Designing an antibody against a fibronectin type-III domain

The target is a fibronectin type-III domain-containing protein from Percomorphaceae: DSGGHKTYFYYSIVMDPIENVKPKDSTTMIVEFTPSTGASEYIVRVQNNDGFFREDTVLMSPAEIENLTPFTSYSFSIMAVNSGGRSQPSLSVTGKTGTVMQ

The starting antibody Fv, numbered sequentially along each chain: VH: QVQLKESGPGLVAPSQSLSITCTVSGLSLLTGPFNWVRQPPGKGLEWLGMIFSDDDKRYNSTLKSRLSISKDNSKSQIFLKMNSLQTIDDARYYCVRPMSGISAFHYWGQGTLVTVSA VL: QAVVTQESALTTSPGETVTLTCRSSTGAVTTKNNVNWVQEKPDHLFTGLIGATSKRVPGVPARFSGSLIGDKAALTITGAQTEDEAIYFCALQLNKQIVFGGGTKLTVL

Modelled complex:
């Protein structure tokens, strides 16, 4: 706010929207987000319509979210974490893994 | 070094409530989910529920009317409350932290034994 | 209500390959079920072996592998050792829940 000072997380901060989700391959999604100043790490929440649920810890953007099912849609949201707490999660964004090539 | 330690009442009278605390060290509660699992004597494992880093929750559907999971991030504690206990609830109760990325049930506490008796 | 079924007991010998299976009452097991394998040794010592169907926890011996075989999940121990005698549980993500199988007691003679 006062030019050049870093912003620190407190409970009420909402993580900026995920910029993009796209397949890297049939089992990995790339999640692109703008890093939050002062975050030490991020938590990506992964879910799908079949009842799959997971959280992954990542350190930087872009994040690679591995070990997913091919040709499957997942929803993603992200939180930033620092010593002061965690952000509220971003809005969810949907992306689909690629197909398996023969 | 990640450690999980459960503490509970040991004995609970029938129809009363159970409260168990999982104390966590070596990891922040903000960075991933935690699960509650139980094992009745001589039997297999039963998943009770979980709490995500953002306090979102999932429960075993057959038990959810009796269960409540919560946490206190500042104290590094996760809580399980179960109401209306009967002898079928005799078990060793565990908190479990999955490993990031692969979701393996990697970090286990030693468990705390709960016996329901008059 | 979904039921996850495992062999109740299996016997093998040191050096043999043994496969434990995990079946769902709701249909074929796929990678969407995010299969977990857990080992129990006395006294109540639980060790996670496999997550995400086939991914070993770091430090778990390479003789343990997870896979899908037909409609079932499988844990294969290639070259079983006497210390592998234990109870093995699978767990599946089904309908926004986690469901454990009944466990397989593996004896290594």

All structures and outcomes here are computed predictions, and none has been tested experimentally.

1. We begin with heavy-chain D55->E in CDR-H2, which ranks about level with the start. The aspartate forms a salt bridge with target R86, whereas the longer glutamate only grazes it. That bridge appears dispensable, and we keep the starting design.

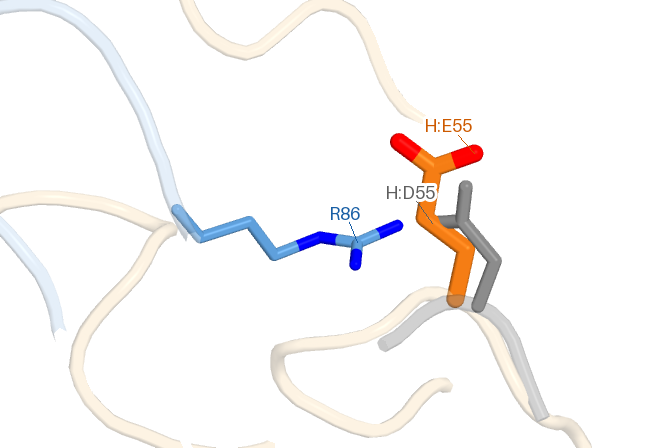
Heavy-chain D55->E beside target R86, with the old side chain gray, the new one orange and target residues blue. Throughout, dashed lines are the polar contacts of just the one model drawn; the discussion ignores those that don't recur across predictions.

2. Light-chain Q97->I, in CDR-L3, also leaves the ranking essentially unchanged. Both side chains merely brush target F53, probably too lightly for a more hydrophobic residue to help. The glutamine stays.

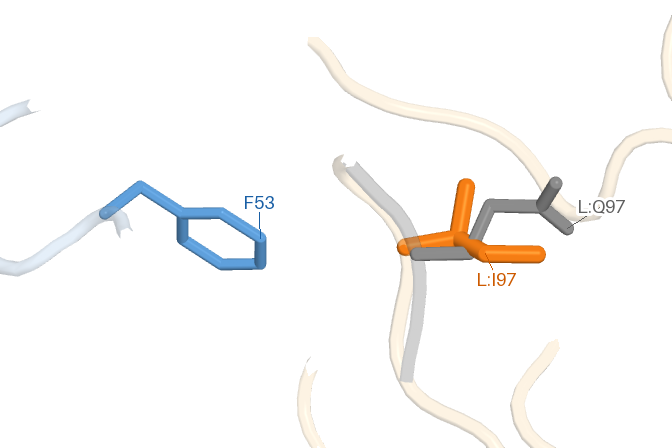
Light-chain Q97->I with target F53.

3. Next comes heavy-chain P33->I + heavy-chain R58->L + light-chain K32->Q, and this design ranks better. In CDR-H1, the isoleucine keeps the proline's contact with target E55 and adds target R54. In CDR-H2, the arginine hydrogen-bonds to target Q47 but sits near the like charge of target R45; the leucine instead rests against target F53. In CDR-L1, the glutamine trades a salt bridge with target D50 for a hydrogen bond to target N48, keeping a backbone hydrogen bond to target T69.

Elsewhere, heavy-chain D56 loses its salt bridge with target R45. Added packing and less repulsion may outweigh the losses, but we cannot credit any one mutation. All three carry forward in the best design so far.

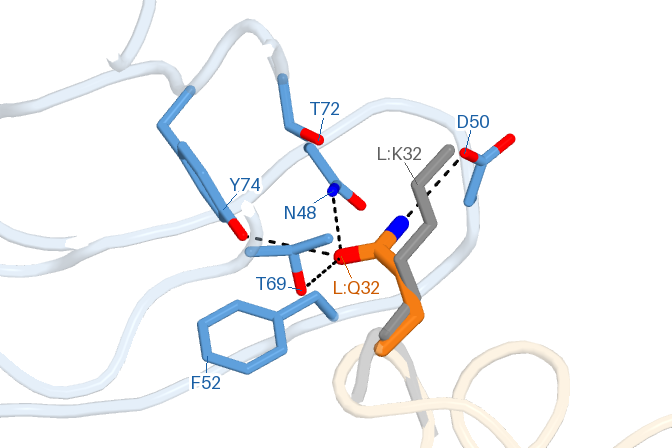
Light-chain K32->Q among target N48, D50, F52, T69, T72 and Y74.

4. With heavy-chain M50->L in CDR-H2, the design comes out ahead in the prediction. Both residues lie against target F53, so the contacts alone do not explain the gain. The branched, less flexible leucine may simply fit the ring more snugly. We keep it.

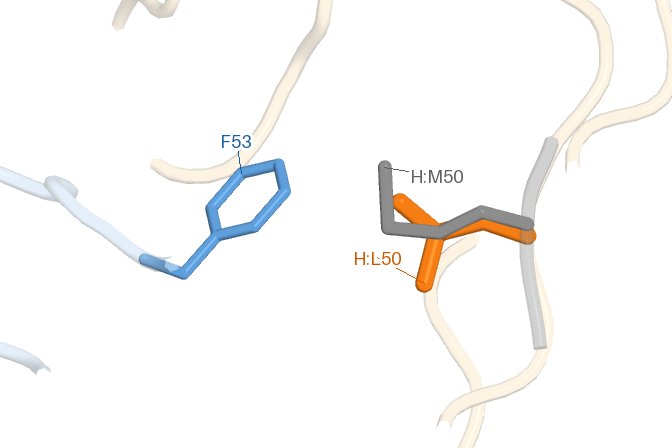
Heavy-chain M50->L with target F53.

5. Heavy-chain L58->N, in CDR-H2, makes little difference to the ranking. The asparagine gives up most of the leucine's contact with target F53, while light-chain K96 gains a backbone hydrogen bond with target G51. Either these offset each other or the packing here matters little. The leucine remains.

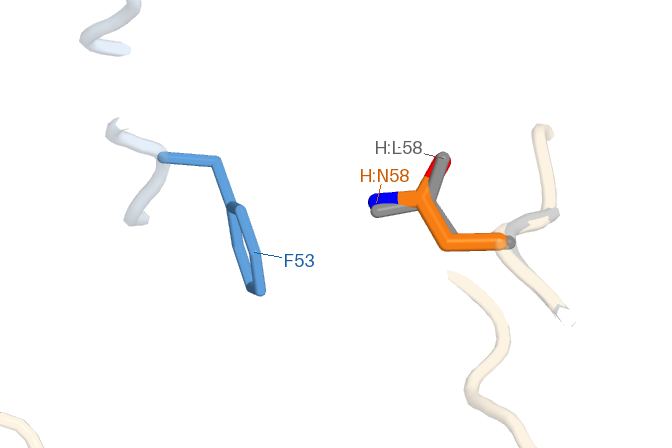
Heavy-chain L58->N with target F53.

6. Heavy-chain S53->T, also in CDR-H2, is computed to be favorable. The serine hydrogen-bonds to target E55, and its backbone bonds to target E55 and R86. Threonine preserves all of this and adds contact with target I43 and M79. Its extra methyl group plausibly fills a hydrophobic gap while the hydroxyl still serves its polar partner.

Nearby contacts shift too: heavy-chain L29 takes over from L30 against target G85, and heavy-chain D54 reaches target P89. This becomes the best design so far.

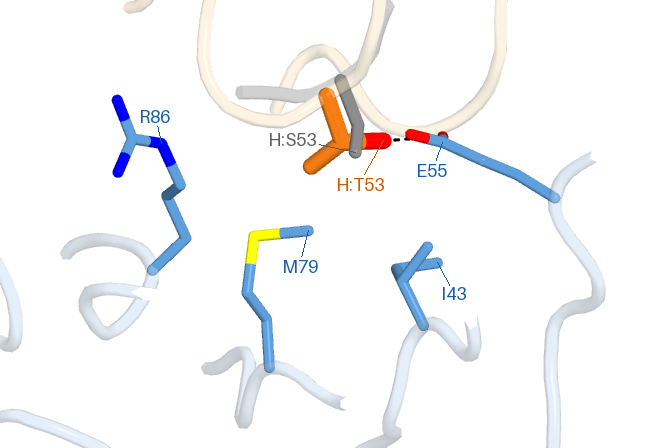
Heavy-chain S53->T among target I43, E55, M79 and R86.

7. We try heavy-chain L50->F in CDR-H2, and the design ranks far worse. The phenylalanine still meets target F53, but CDR-H1 rearranges: heavy-chain T31 loses target I43 and V81, and heavy-chain L30 replaces L29 against target G85. The ring may be too bulky for a space that accepts methionine and leucine. We stay with leucine.

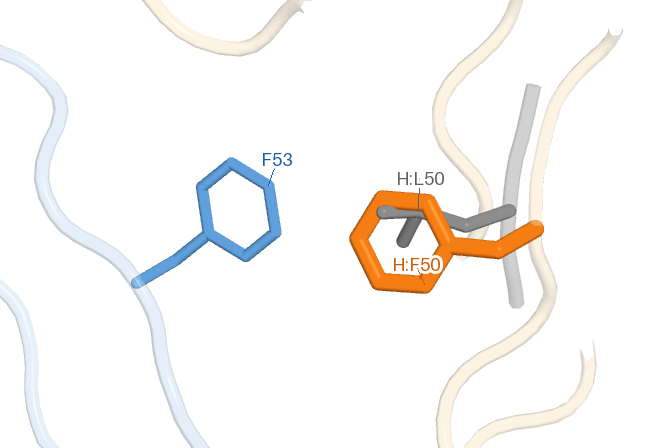
Heavy-chain L50->F with target F53.

8. The combination heavy-chain T31->V + heavy-chain D54->I + light-chain N34->D comes out about even with the best design so far. In CDR-H1, valine keeps contact with target I43 and V81 but lacks the hydroxyl that bonds to target E41. In CDR-H2, isoleucine loses the salt bridge with target R45, escapes the like charge of target E55, and lies against target R45, M79, R86 and P89. In CDR-L1, aspartate touches target F52 just as asparagine does.

Meanwhile heavy-chain D56 regains its bridge to target R45, and heavy-chain T53 loses its contacts with target I43 and R86. Gains and losses may cancel, and none of these mutations is kept.

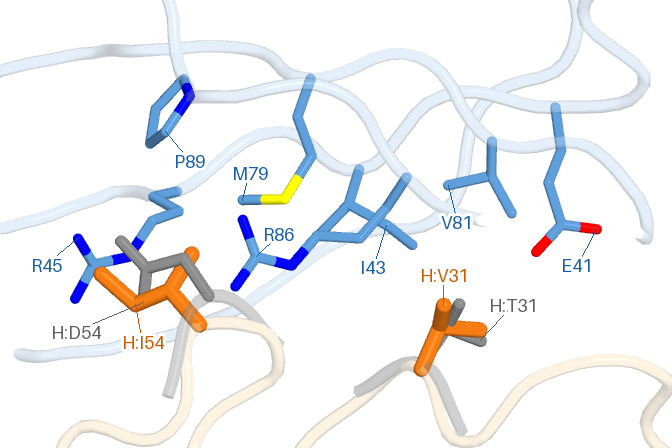
Heavy-chain D54->I + T31->V among target E41, I43, R45, M79, V81, R86 and P89.

9. Heavy-chain F52->N, in CDR-H2, falls far behind in the prediction. The phenylalanine lies against target R45, F53 and E55. With asparagine, the complex has no reliable predicted arrangement, so we cannot describe new contacts. A small polar group presumably cannot replace the ring's broad surface, and we keep the phenylalanine.

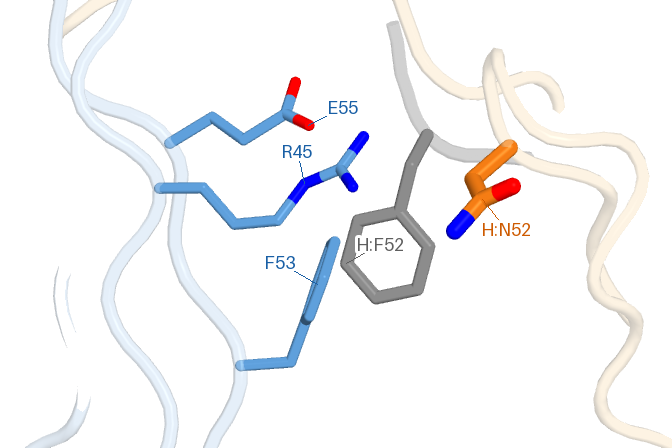
Heavy-chain F52->N with target R45, F53 and E55.

10. For light-chain I98->V in CDR-L3, the ranking hardly moves. Isoleucine sits against target F53, and the shorter valine only just reaches it. This contact seems able to loosen at little cost, though isoleucine stays.

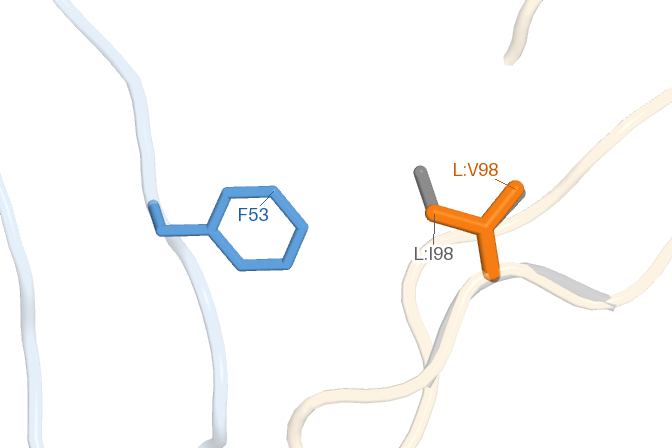
Light-chain I98->V with target F53.

11. Heavy-chain L29->Q + heavy-chain F52->I + light-chain N95->I is computed to be strongly unfavorable. Before the change, the CDR-H1 leucine contacts target G85 and R86, the CDR-H2 phenylalanine contacts target R45, F53 and E55, and the CDR-L3 asparagine skims target D50. Afterward, the antibody cannot be placed with confidence. Design 9 makes the missing ring a suspect, but the mutations are not separated here, and we discard all three.

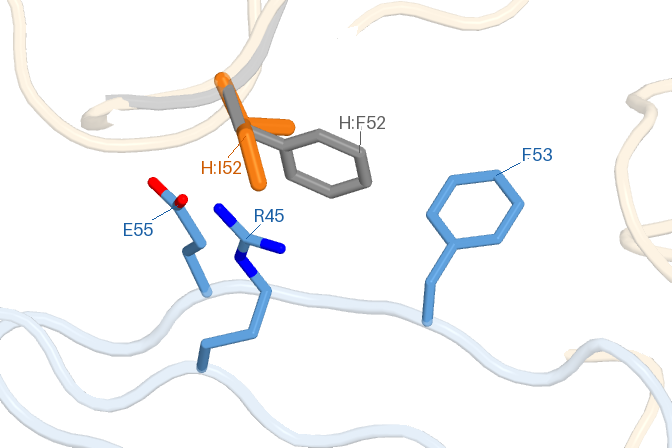
Heavy-chain F52->I with target R45, F53 and E55, the variant laid onto the earlier design's pose.

12. Heavy-chain F52->P, in CDR-H2, ranks much worse than the best design so far. Proline still touches target F53 but no longer reaches target R45 or E55, and heavy-chain I33 loses target R54. Contact with the target's ring alone is apparently not enough, and proline may also strain the backbone. It is not kept.

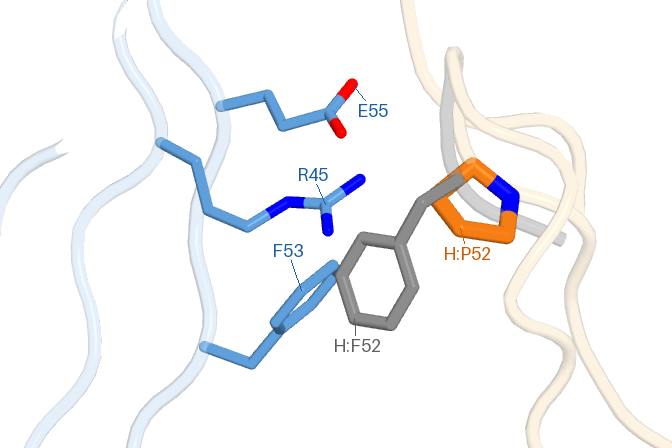
Heavy-chain F52->P with target R45, F53 and E55.

13. With heavy-chain F52->K at the same position, the prediction is highly unfavorable. Lysine touches target F53, loses the packing against target R45 and E55, and brings a positive charge close to that arginine. Repulsion may add to the cost, but every replacement here lacks the flat aromatic face, the likelier common cause. Phenylalanine stays.

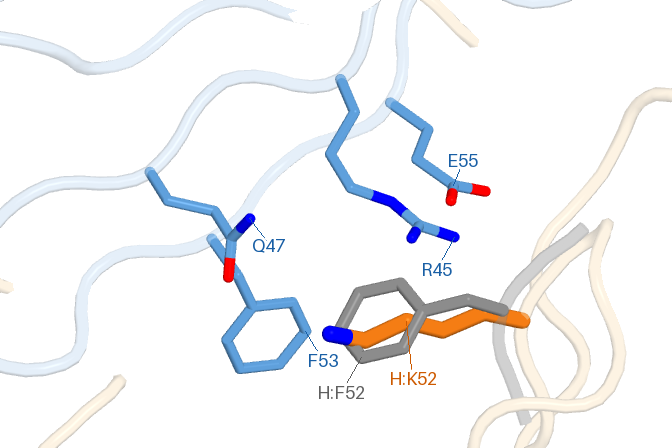
Heavy-chain F52->K among target R45, Q47, F53 and E55.

14. Heavy-chain L58->F, in CDR-H2, ranks about the same as the best design so far. Both residues contact target F53, and heavy-chain D56 recovers its salt bridge with target R45 without a clear benefit. Unlike heavy-chain position 50, this site seems to have room for a ring. We retain leucine.

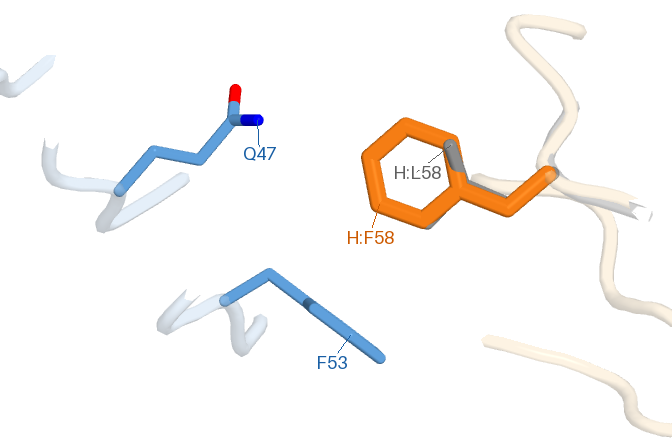
Heavy-chain L58->F with target Q47 and F53.

15. Heavy-chain D54->E, in CDR-H2, comes out neither ahead nor behind. Glutamate keeps the salt bridge with target R45 and the contact with target M79, and trades packing against target P89 for packing against that arginine. It remains near the like charge of target E55, so the electrostatic compromise probably persists. The aspartate stays.

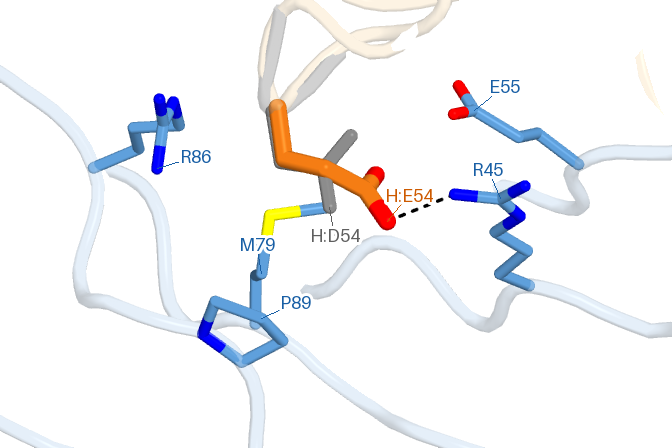
Heavy-chain D54->E among target R45, E55, M79, R86 and P89.

The best overall is design 6, carrying heavy-chain P33->I + M50->L + S53->T + R58->L and light-chain K32->Q. It ranks far better than the start, and its interface is predicted with confidence.

Its sequence is: VH: QVQLKESGPGLVAPSQSLSITCTVSGLSLLTGIFNWVRQPPGKGLEWLGLIFTDDDKLYNSTLKSRLSISKDNSKSQIFLKMNSLQTIDDARYYCVRPMSGISAFHYWGQGTLVTVSA VL: QAVVTQESALTTSPGETVTLTCRSSTGAVTTQNNVNWVQEKPDHLFTGLIGATSKRVPGVPARFSGSLIGDKAALTITGAQTEDEAIYFCALQLNKQIVFGGGTKLTVL

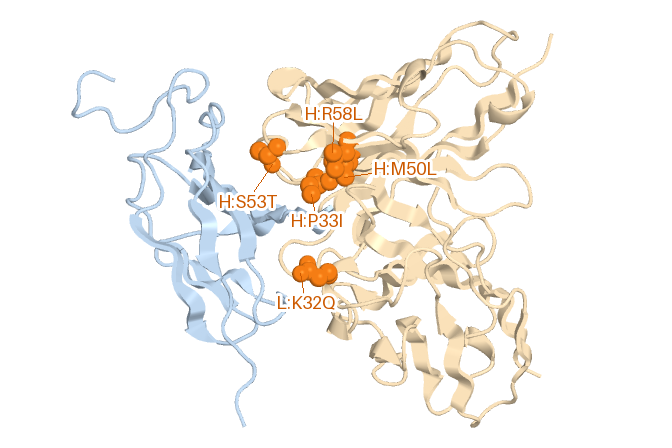
The final complex, with the target pale blue, the antibody pale orange and side chains that differ from the start as orange spheres.

So what does this target want? The predictions favor a CDR-H2 fitted closely to the strand residues around target R45, F53 and E55. Heavy-chain position 52 calls for phenylalanine, the only residue tried there that ranks well. Heavy-chain position 50 favors a medium-sized aliphatic side chain, leucine, against target F53. Heavy-chain position 53 favors threonine, which combines a hydrogen bond to target E55 with packing against target I43 and M79.

Around this core, the predictions favor heavy-chain I33, heavy-chain L58 and light-chain Q32 as a set. CDR-H3 backbone hydrogen bonds and light-chain contacts near target N67 and T69 extend the interface, though their individual worth is untested. Heavy-chain positions 54, 55 and 58 and light-chain positions 97 and 98 tolerate the substitutions tried against the best design of the moment, and extra salt bridges show no clear advantage. The changes to avoid are adding aromatic bulk at heavy-chain position 50 and giving up the ring at heavy-chain position 52.